Q: The target is lysozyme: MMRISEKGITLIKEFEGCSLTAYPDPGTGGDPWTIGYGWTHSVDGKPVKPGMMIDEATAERLLNTGLVGYENDVSRLVKVKLTQGQFDALVSFAYNLGARTLSSSTLLRKLNAGDYAGAADEFLRWNKAGGKVLNGLTRRREAERALFLS
The starting minibinder is: MTKEELRKEYKKIFEEVIKELKEKGIDSKPFEEFSKTEPDPNLNLSKMLSNFPKAAEKYAELEKKLQ

A: All structures and binding outcomes here are computed, not measured.

Q: What does p.Phe52Leu + p.Pro53Leu + p.Glu63Asp do to the binder?

A: Phe52 rests on target Pro26, Pro53 grazes target Gly130 and Lys132, and Glu63 hydrogen-bonds to the target backbone at Asn135 and Gly136. Predicted affinity is far lower, with no reliable pose. The shorter aspartate may not reach that backbone.

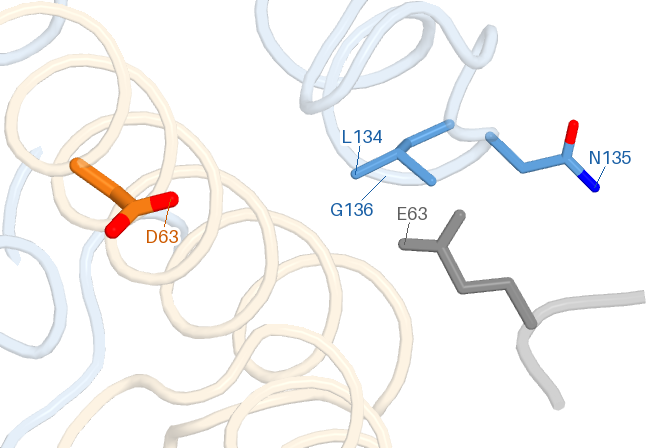
p.Glu63Asp on the parent's pose near target Leu134, Asn135 and Gly136, with the old side chain gray, the new orange and the target blue. Only one of the repeated predictions is pictured each time, with dashes for its possible hydrogen bonds; the text follows the consensus of the predictions, so the two can differ.

Q: And p.Phe34Val + p.Asn44Asp + p.Glu57Asp?

A: Phe34 covers target Tyr23 and Pro24, Asn44 hydrogen-bonds to target Phe15 and Glu16, and Glu57 brushes target Lys132. The variant scores far below the parent and cannot be placed reliably. Asp44 might repel target Glu16.

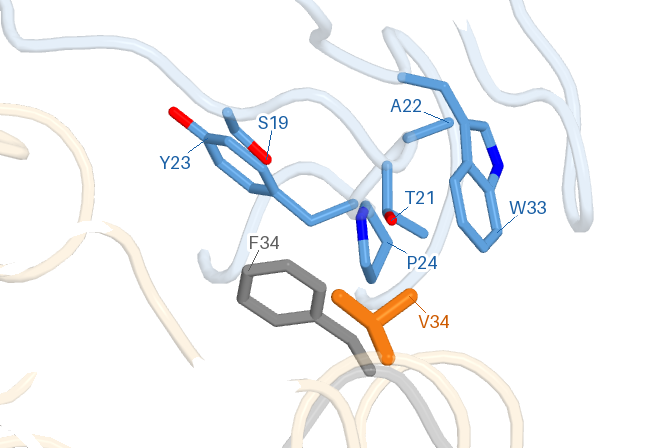
p.Phe34Val near target Tyr23 and Pro24.

Q: What about p.Asp40Pro + p.Phe52Leu + p.Pro53Ile?

A: Asp40 has no stable contact, while Phe52 and Pro53 face target Pro26 and Gly130, respectively. Predicted binding is greatly reduced, and the pose is uncertain. Aromatic rings stack well on proline, which leucine may not match.

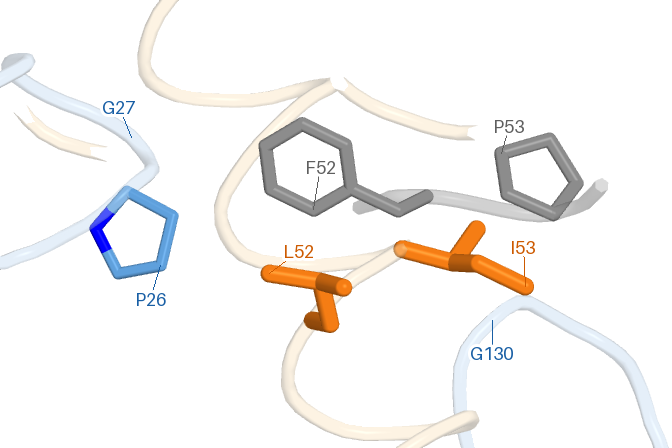
p.Phe52Leu + p.Pro53Ile on the parent's pose near target Pro26 and Gly130.

Q: Next, p.Leu21Phe + p.Phe31Ser + p.Phe34Met?

A: These residues cover the target loop spanning Tyr23 to Pro26. The modelled interface deteriorates sharply, leaving no dependable pose. Small, polar Ser31 probably leaves nonpolar surface uncovered.

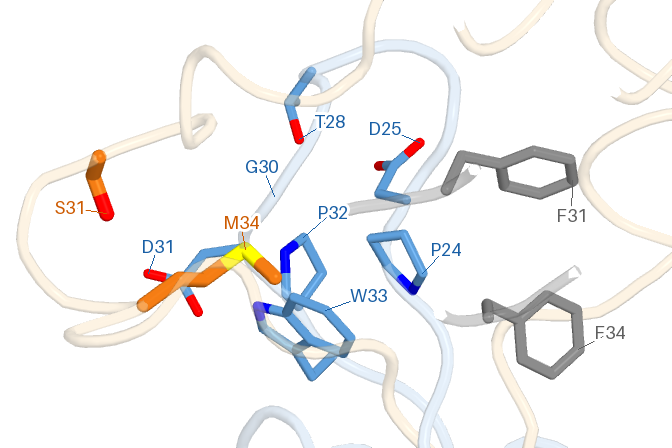
p.Phe31Ser + p.Phe34Met on the parent's pose near target Pro24 and Trp33.

Q: How does p.Asn42His + p.Leu43Arg + p.Glu57Lys fare?

A: Leu43 lies against target Ser19 and Tyr23; the others make only glancing contact. It is predicted to bind worse, without a clear pose. A charged arginine may fit poorly in leucine's place.

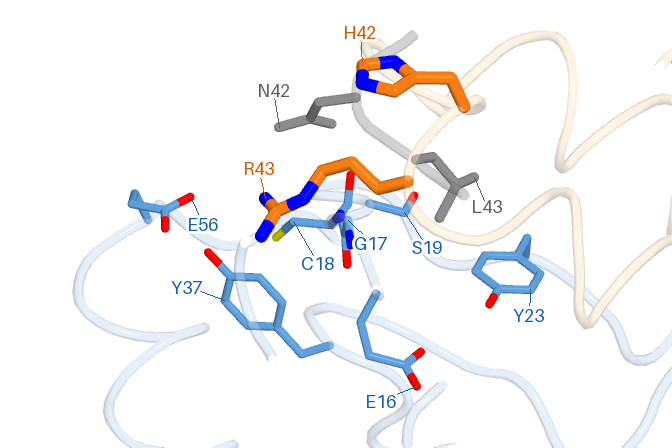
p.Asn42His + p.Leu43Arg on the parent's pose near target Cys18, Ser19 and Tyr23.

Q: And p.Leu21Tyr + p.Leu43Pro + p.Lys47Arg?

A: Leu21 touches target Pro26, Leu43 meets target Tyr23, and Lys47 forms a salt bridge with target Glu16. Predicted affinity is lower, and placement is unreliable. Arginine keeps the charge, so tyrosine's bulk or proline's rigidity may matter more.

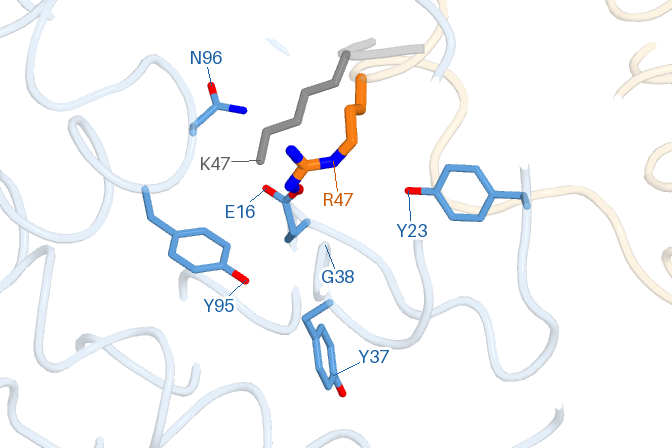
p.Lys47Arg near target Glu16 and Asn96.

Q: What happens with p.Ile26Gln + p.Pro30Ala + p.Met48Phe?

A: Ile26 skims the target loop around Gly27, Pro30 sits against target Pro24, Gly29 and Trp33, and Met48 touches target Tyr23 and Pro26. Predicted binding is reduced, with no settled pose. Alanine may lose the close fit of proline's ring.

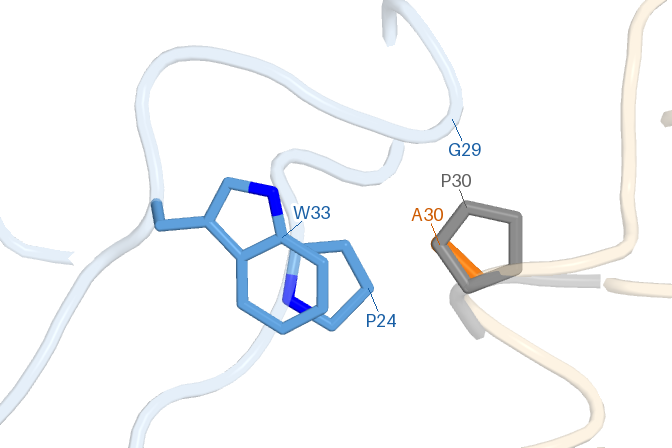
p.Pro30Ala near target Pro24, Gly29 and Trp33.

Q: Then p.Phe31Ile + p.Glu63Trp + p.Gln67Phe?

A: Phe31 covers target Pro24 and Pro26, Glu63 bonds to target Asn135 and Gly136, and Gln67 grazes target Asn135 and Arg139. This scores well below the parent, with no trustworthy pose. Tryptophan cannot accept hydrogen bonds as glutamate does, which may contribute.

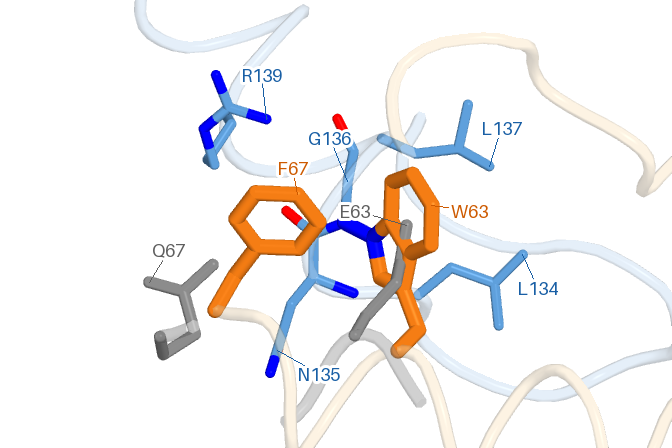
p.Glu63Trp + p.Gln67Phe near target Asn135, Gly136 and Arg139.

Q: What of p.Leu43Gln + p.Pro53Ile + p.Glu63Asp?

A: The old residues lie by target Tyr23, Gly130 and Asn135, respectively. The variant is predicted to bind much worse and finds no clear position. Ile53 and Asp63 both recur from earlier losses, so neither can be singled out.

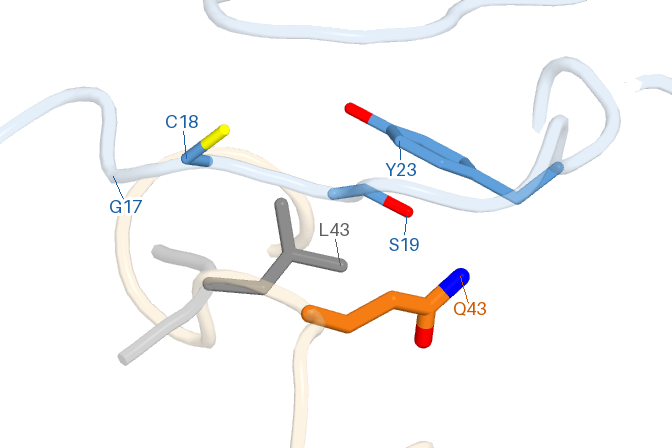
p.Leu43Gln near target Ser19 and Tyr23.

Q: And p.Asn44Arg + p.Leu49Met + p.Glu63Asp?

A: Asn44 and Glu63 both bond to the target's backbone, while Leu49 brushes target Ala129 and Gly130. Predicted affinity is much lower, the pose unresolved. Both sets of hydrogen bonds may be disturbed.

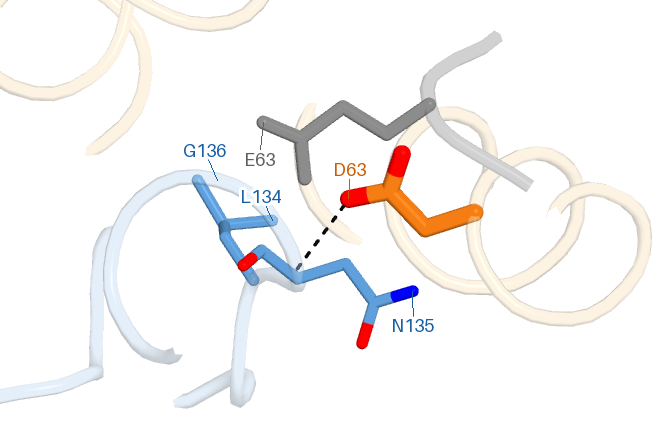
p.Glu63Asp near target Leu134, Asn135 and Gly136.

Q: How about p.Ile26Tyr + p.Leu43Pro + p.Asn44Phe?

A: Ile26 skims target Gly27, Leu43 touches target Tyr23, and Asn44 bonds to target Phe15 and Glu16. The modelled interface deteriorates badly, with no credible pose. Phenylalanine lacks asparagine's polar amide, and proline could distort the binder's loop.

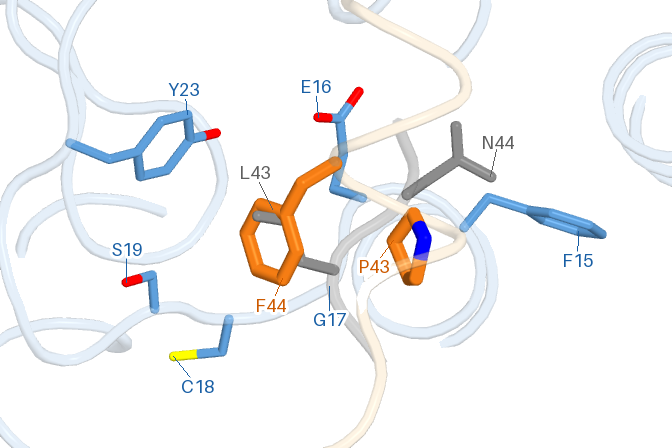
p.Leu43Pro + p.Asn44Phe near target Phe15, Glu16 and Tyr23.

Q: Next, p.Asp27Glu + p.Phe52Leu + p.Glu63Leu?

A: Asp27 grazes target Gly29, Phe52 rests on target Pro26, and Glu63 bonds to target Asn135 and Gly136. Predicted binding is heavily reduced, and no pose stands out. Losing the aromatic ring and the carboxylate together is a plausible cause.

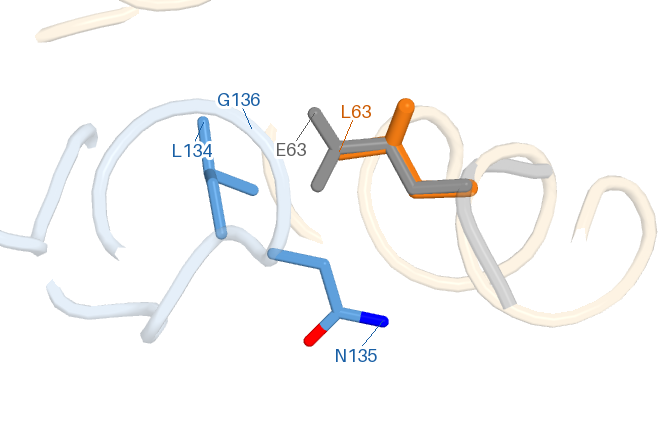
p.Glu63Leu on the parent's pose near target Leu134, Asn135 and Gly136.

Q: What does p.Ile26His + p.Pro53Ala + p.Glu57Ala do?

A: All touch only lightly: Ile26 around target Gly27, the others at target Lys132. The variant scores far below the parent and lacks a reliable pose. Such faint contacts do not explain the loss.

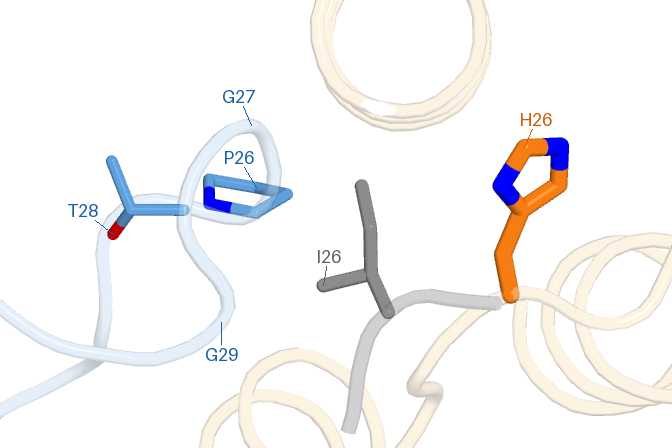
p.Ile26His on the parent's pose near target Pro26, Gly27, Thr28 and Gly29.

Q: And p.Leu43Ala + p.Lys47Met + p.Gln67Asn?

A: Leu43 meets target Ser19 and Tyr23, Lys47 pairs with target Glu16, and Gln67 grazes target Asn135. Predicted binding is essentially unchanged, and the parent stays. Ala43 only brushes target Cys18, Met47 touches target Glu16 without a salt bridge, and Asn67 has no stable contact. The pose shifts, moving binder Phe34 from target Pro24 toward Thr21 and Ala22, which may offset the losses.

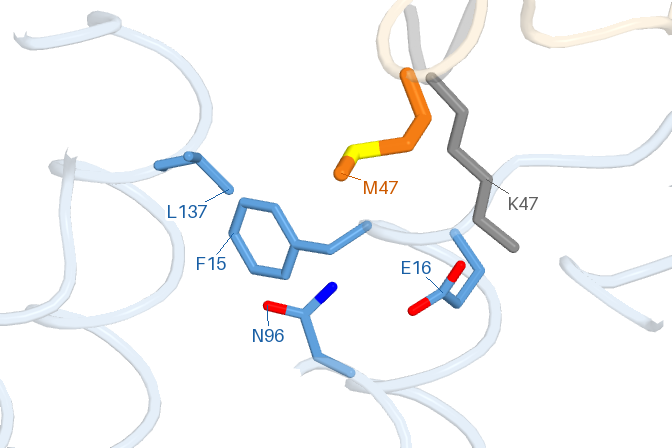
p.Lys47Met near target Glu16 and Asn96, with the parent overlaid on the new pose.

Q: What about p.Leu21Met + p.Glu38Val + p.Ser46Thr?

A: Leu21 touches target Pro26, Glu38 has no stable contact, and Ser46 meets target Leu137. Predicted affinity is much higher, and this becomes the parent. Thr46 reaches target Leu134 as well as Leu137, plausibly through its added methyl group. Met21 keeps its contact, binder Val17 joins it on target Pro26, and binder Ile26 settles against target Gly27. Val38 makes no lasting contact. Better nonpolar packing may explain the gain, though no mutation is isolated.

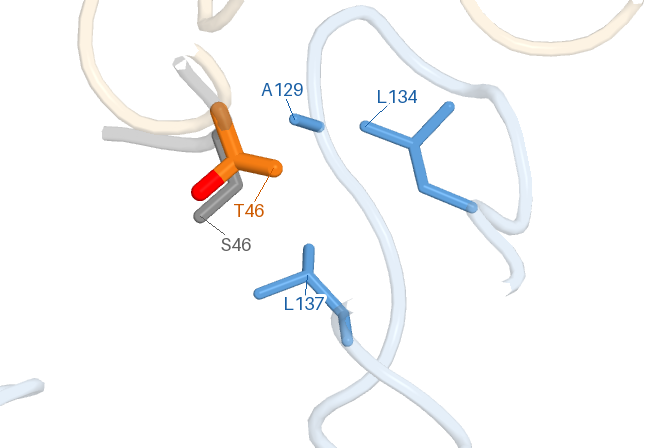
p.Ser46Thr near target Ala129, Leu134 and Leu137.

Q: On that parent, p.Asp27Tyr + p.Leu43His + p.Ser50Tyr?

A: Asp27 grazes target Gly29, Leu43 touches target Cys18, Ser19 and Tyr23, and Ser50 shares a backbone hydrogen bond with target Gly130. It is predicted to bind far worse. Tyr50 keeps that bond and adds target Ala129, but His43 retains only target Ser19, and Tyr27 finds no stable partner. Binder Val17, Ile26 and Pro30 lose contacts on the target's Pro24 to Gly27 stretch, suggesting a looser fit there.

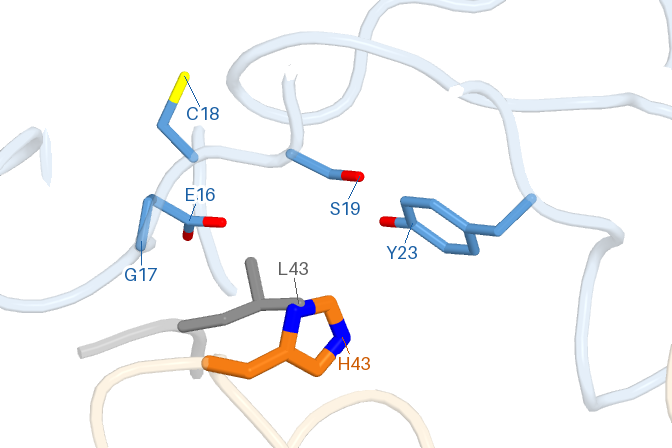
p.Leu43His near target Cys18, Ser19 and Tyr23.

Q: And p.Phe14Leu + p.Phe31Leu + p.Asn51Lys?

A: Phe14 has no stable target contact, Phe31 covers target Pro24 and Pro26, and Asn51 brushes target Gly27. The modelled interface improves, so these mutations carry forward. Each new residue keeps the same contact pattern. Binder Asn42 gains a backbone hydrogen bond with target Cys18, while Asn44 loses its bond to target Glu16, and binder Phe34 and Leu43 give up some packing. The smaller leucines may let the binder resettle, but the contacts offer no clear explanation.

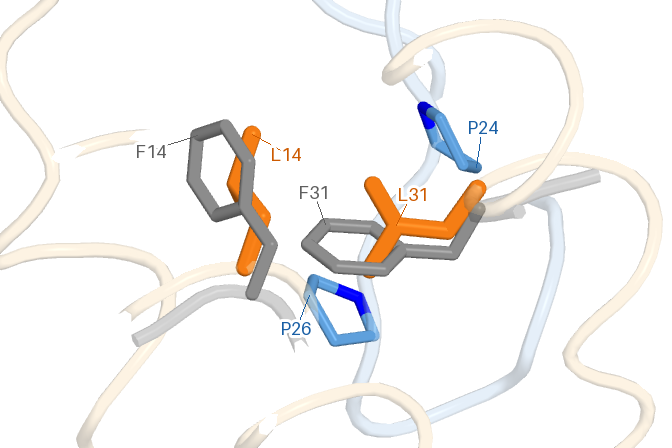
p.Phe14Leu + p.Phe31Leu with target Pro24 and Pro26.

Q: What does p.Asn44Tyr + p.Ser50Val + p.Glu63Leu do?

A: Asn44 bonds to the target backbone at Phe15, Ser50 now only grazes target Gly130, and Glu63 bonds to target Asn135 and Gly136. Predicted binding is greatly reduced. Val50 gains a backbone bond to target Gly130, but Tyr44 moves to target Tyr23 and Leu63 merely rests on target Asn135. Both lose their hydrogen bonds, as does binder Asn42, which probably outweighs that gain.

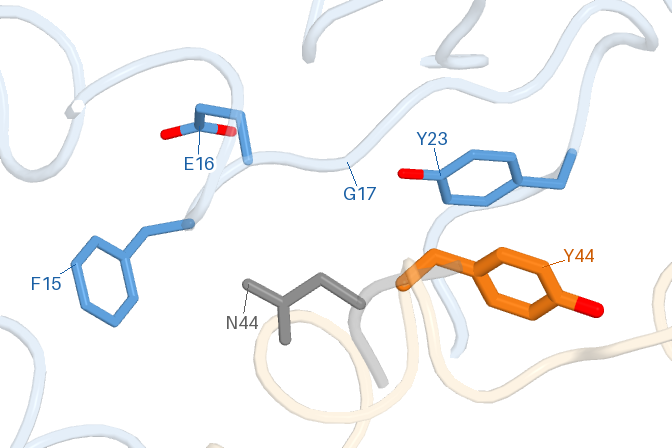
p.Asn44Tyr near target Phe15, Glu16 and Tyr23.

Q: Which design is best overall?

A: It combines p.Leu21Met + p.Glu38Val + p.Ser46Thr with p.Phe14Leu + p.Phe31Leu + p.Asn51Lys, and is predicted to bind far better than the start, in a confidently modelled pose: MTKEELRKEYKKILEEVIKEMKEKGIDSKPLEEFSKTVPDPNLNLTKMLSKFPKAAEKYAELEKKLQ

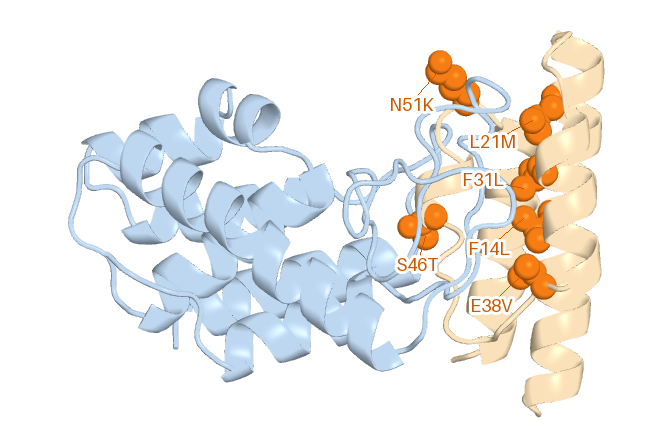
The final complex, target pale blue and binder pale orange, with changed side chains as orange spheres.

Q: What does this target want from a binder?

A: The predictions favor nonpolar cover for the target's Tyr23, Pro24 and Pro26, supplied by binder Val17, Met21, Pro30, Leu31, Phe34, Met48 and Phe52. Position 31 need not be aromatic. Binder Thr46 and Tyr59 offer similar cover to target Leu134, with Thr46 also reaching Leu137.

They also favor polar side chains that reach exposed target backbone: binder Asn44 at Phe15, and binder Glu63 at Asn135 and Gly136. The salt bridge from binder Lys47 to target Glu16 appears dispensable, at least when the pose shifts.

Avoid replacing binder Asn44, Phe52, Pro53 or Glu63, or putting polar residues or proline at binder position 43. Every such variant is predicted to bind worse, although mutations always come in groups, so each residue's role remains an inference.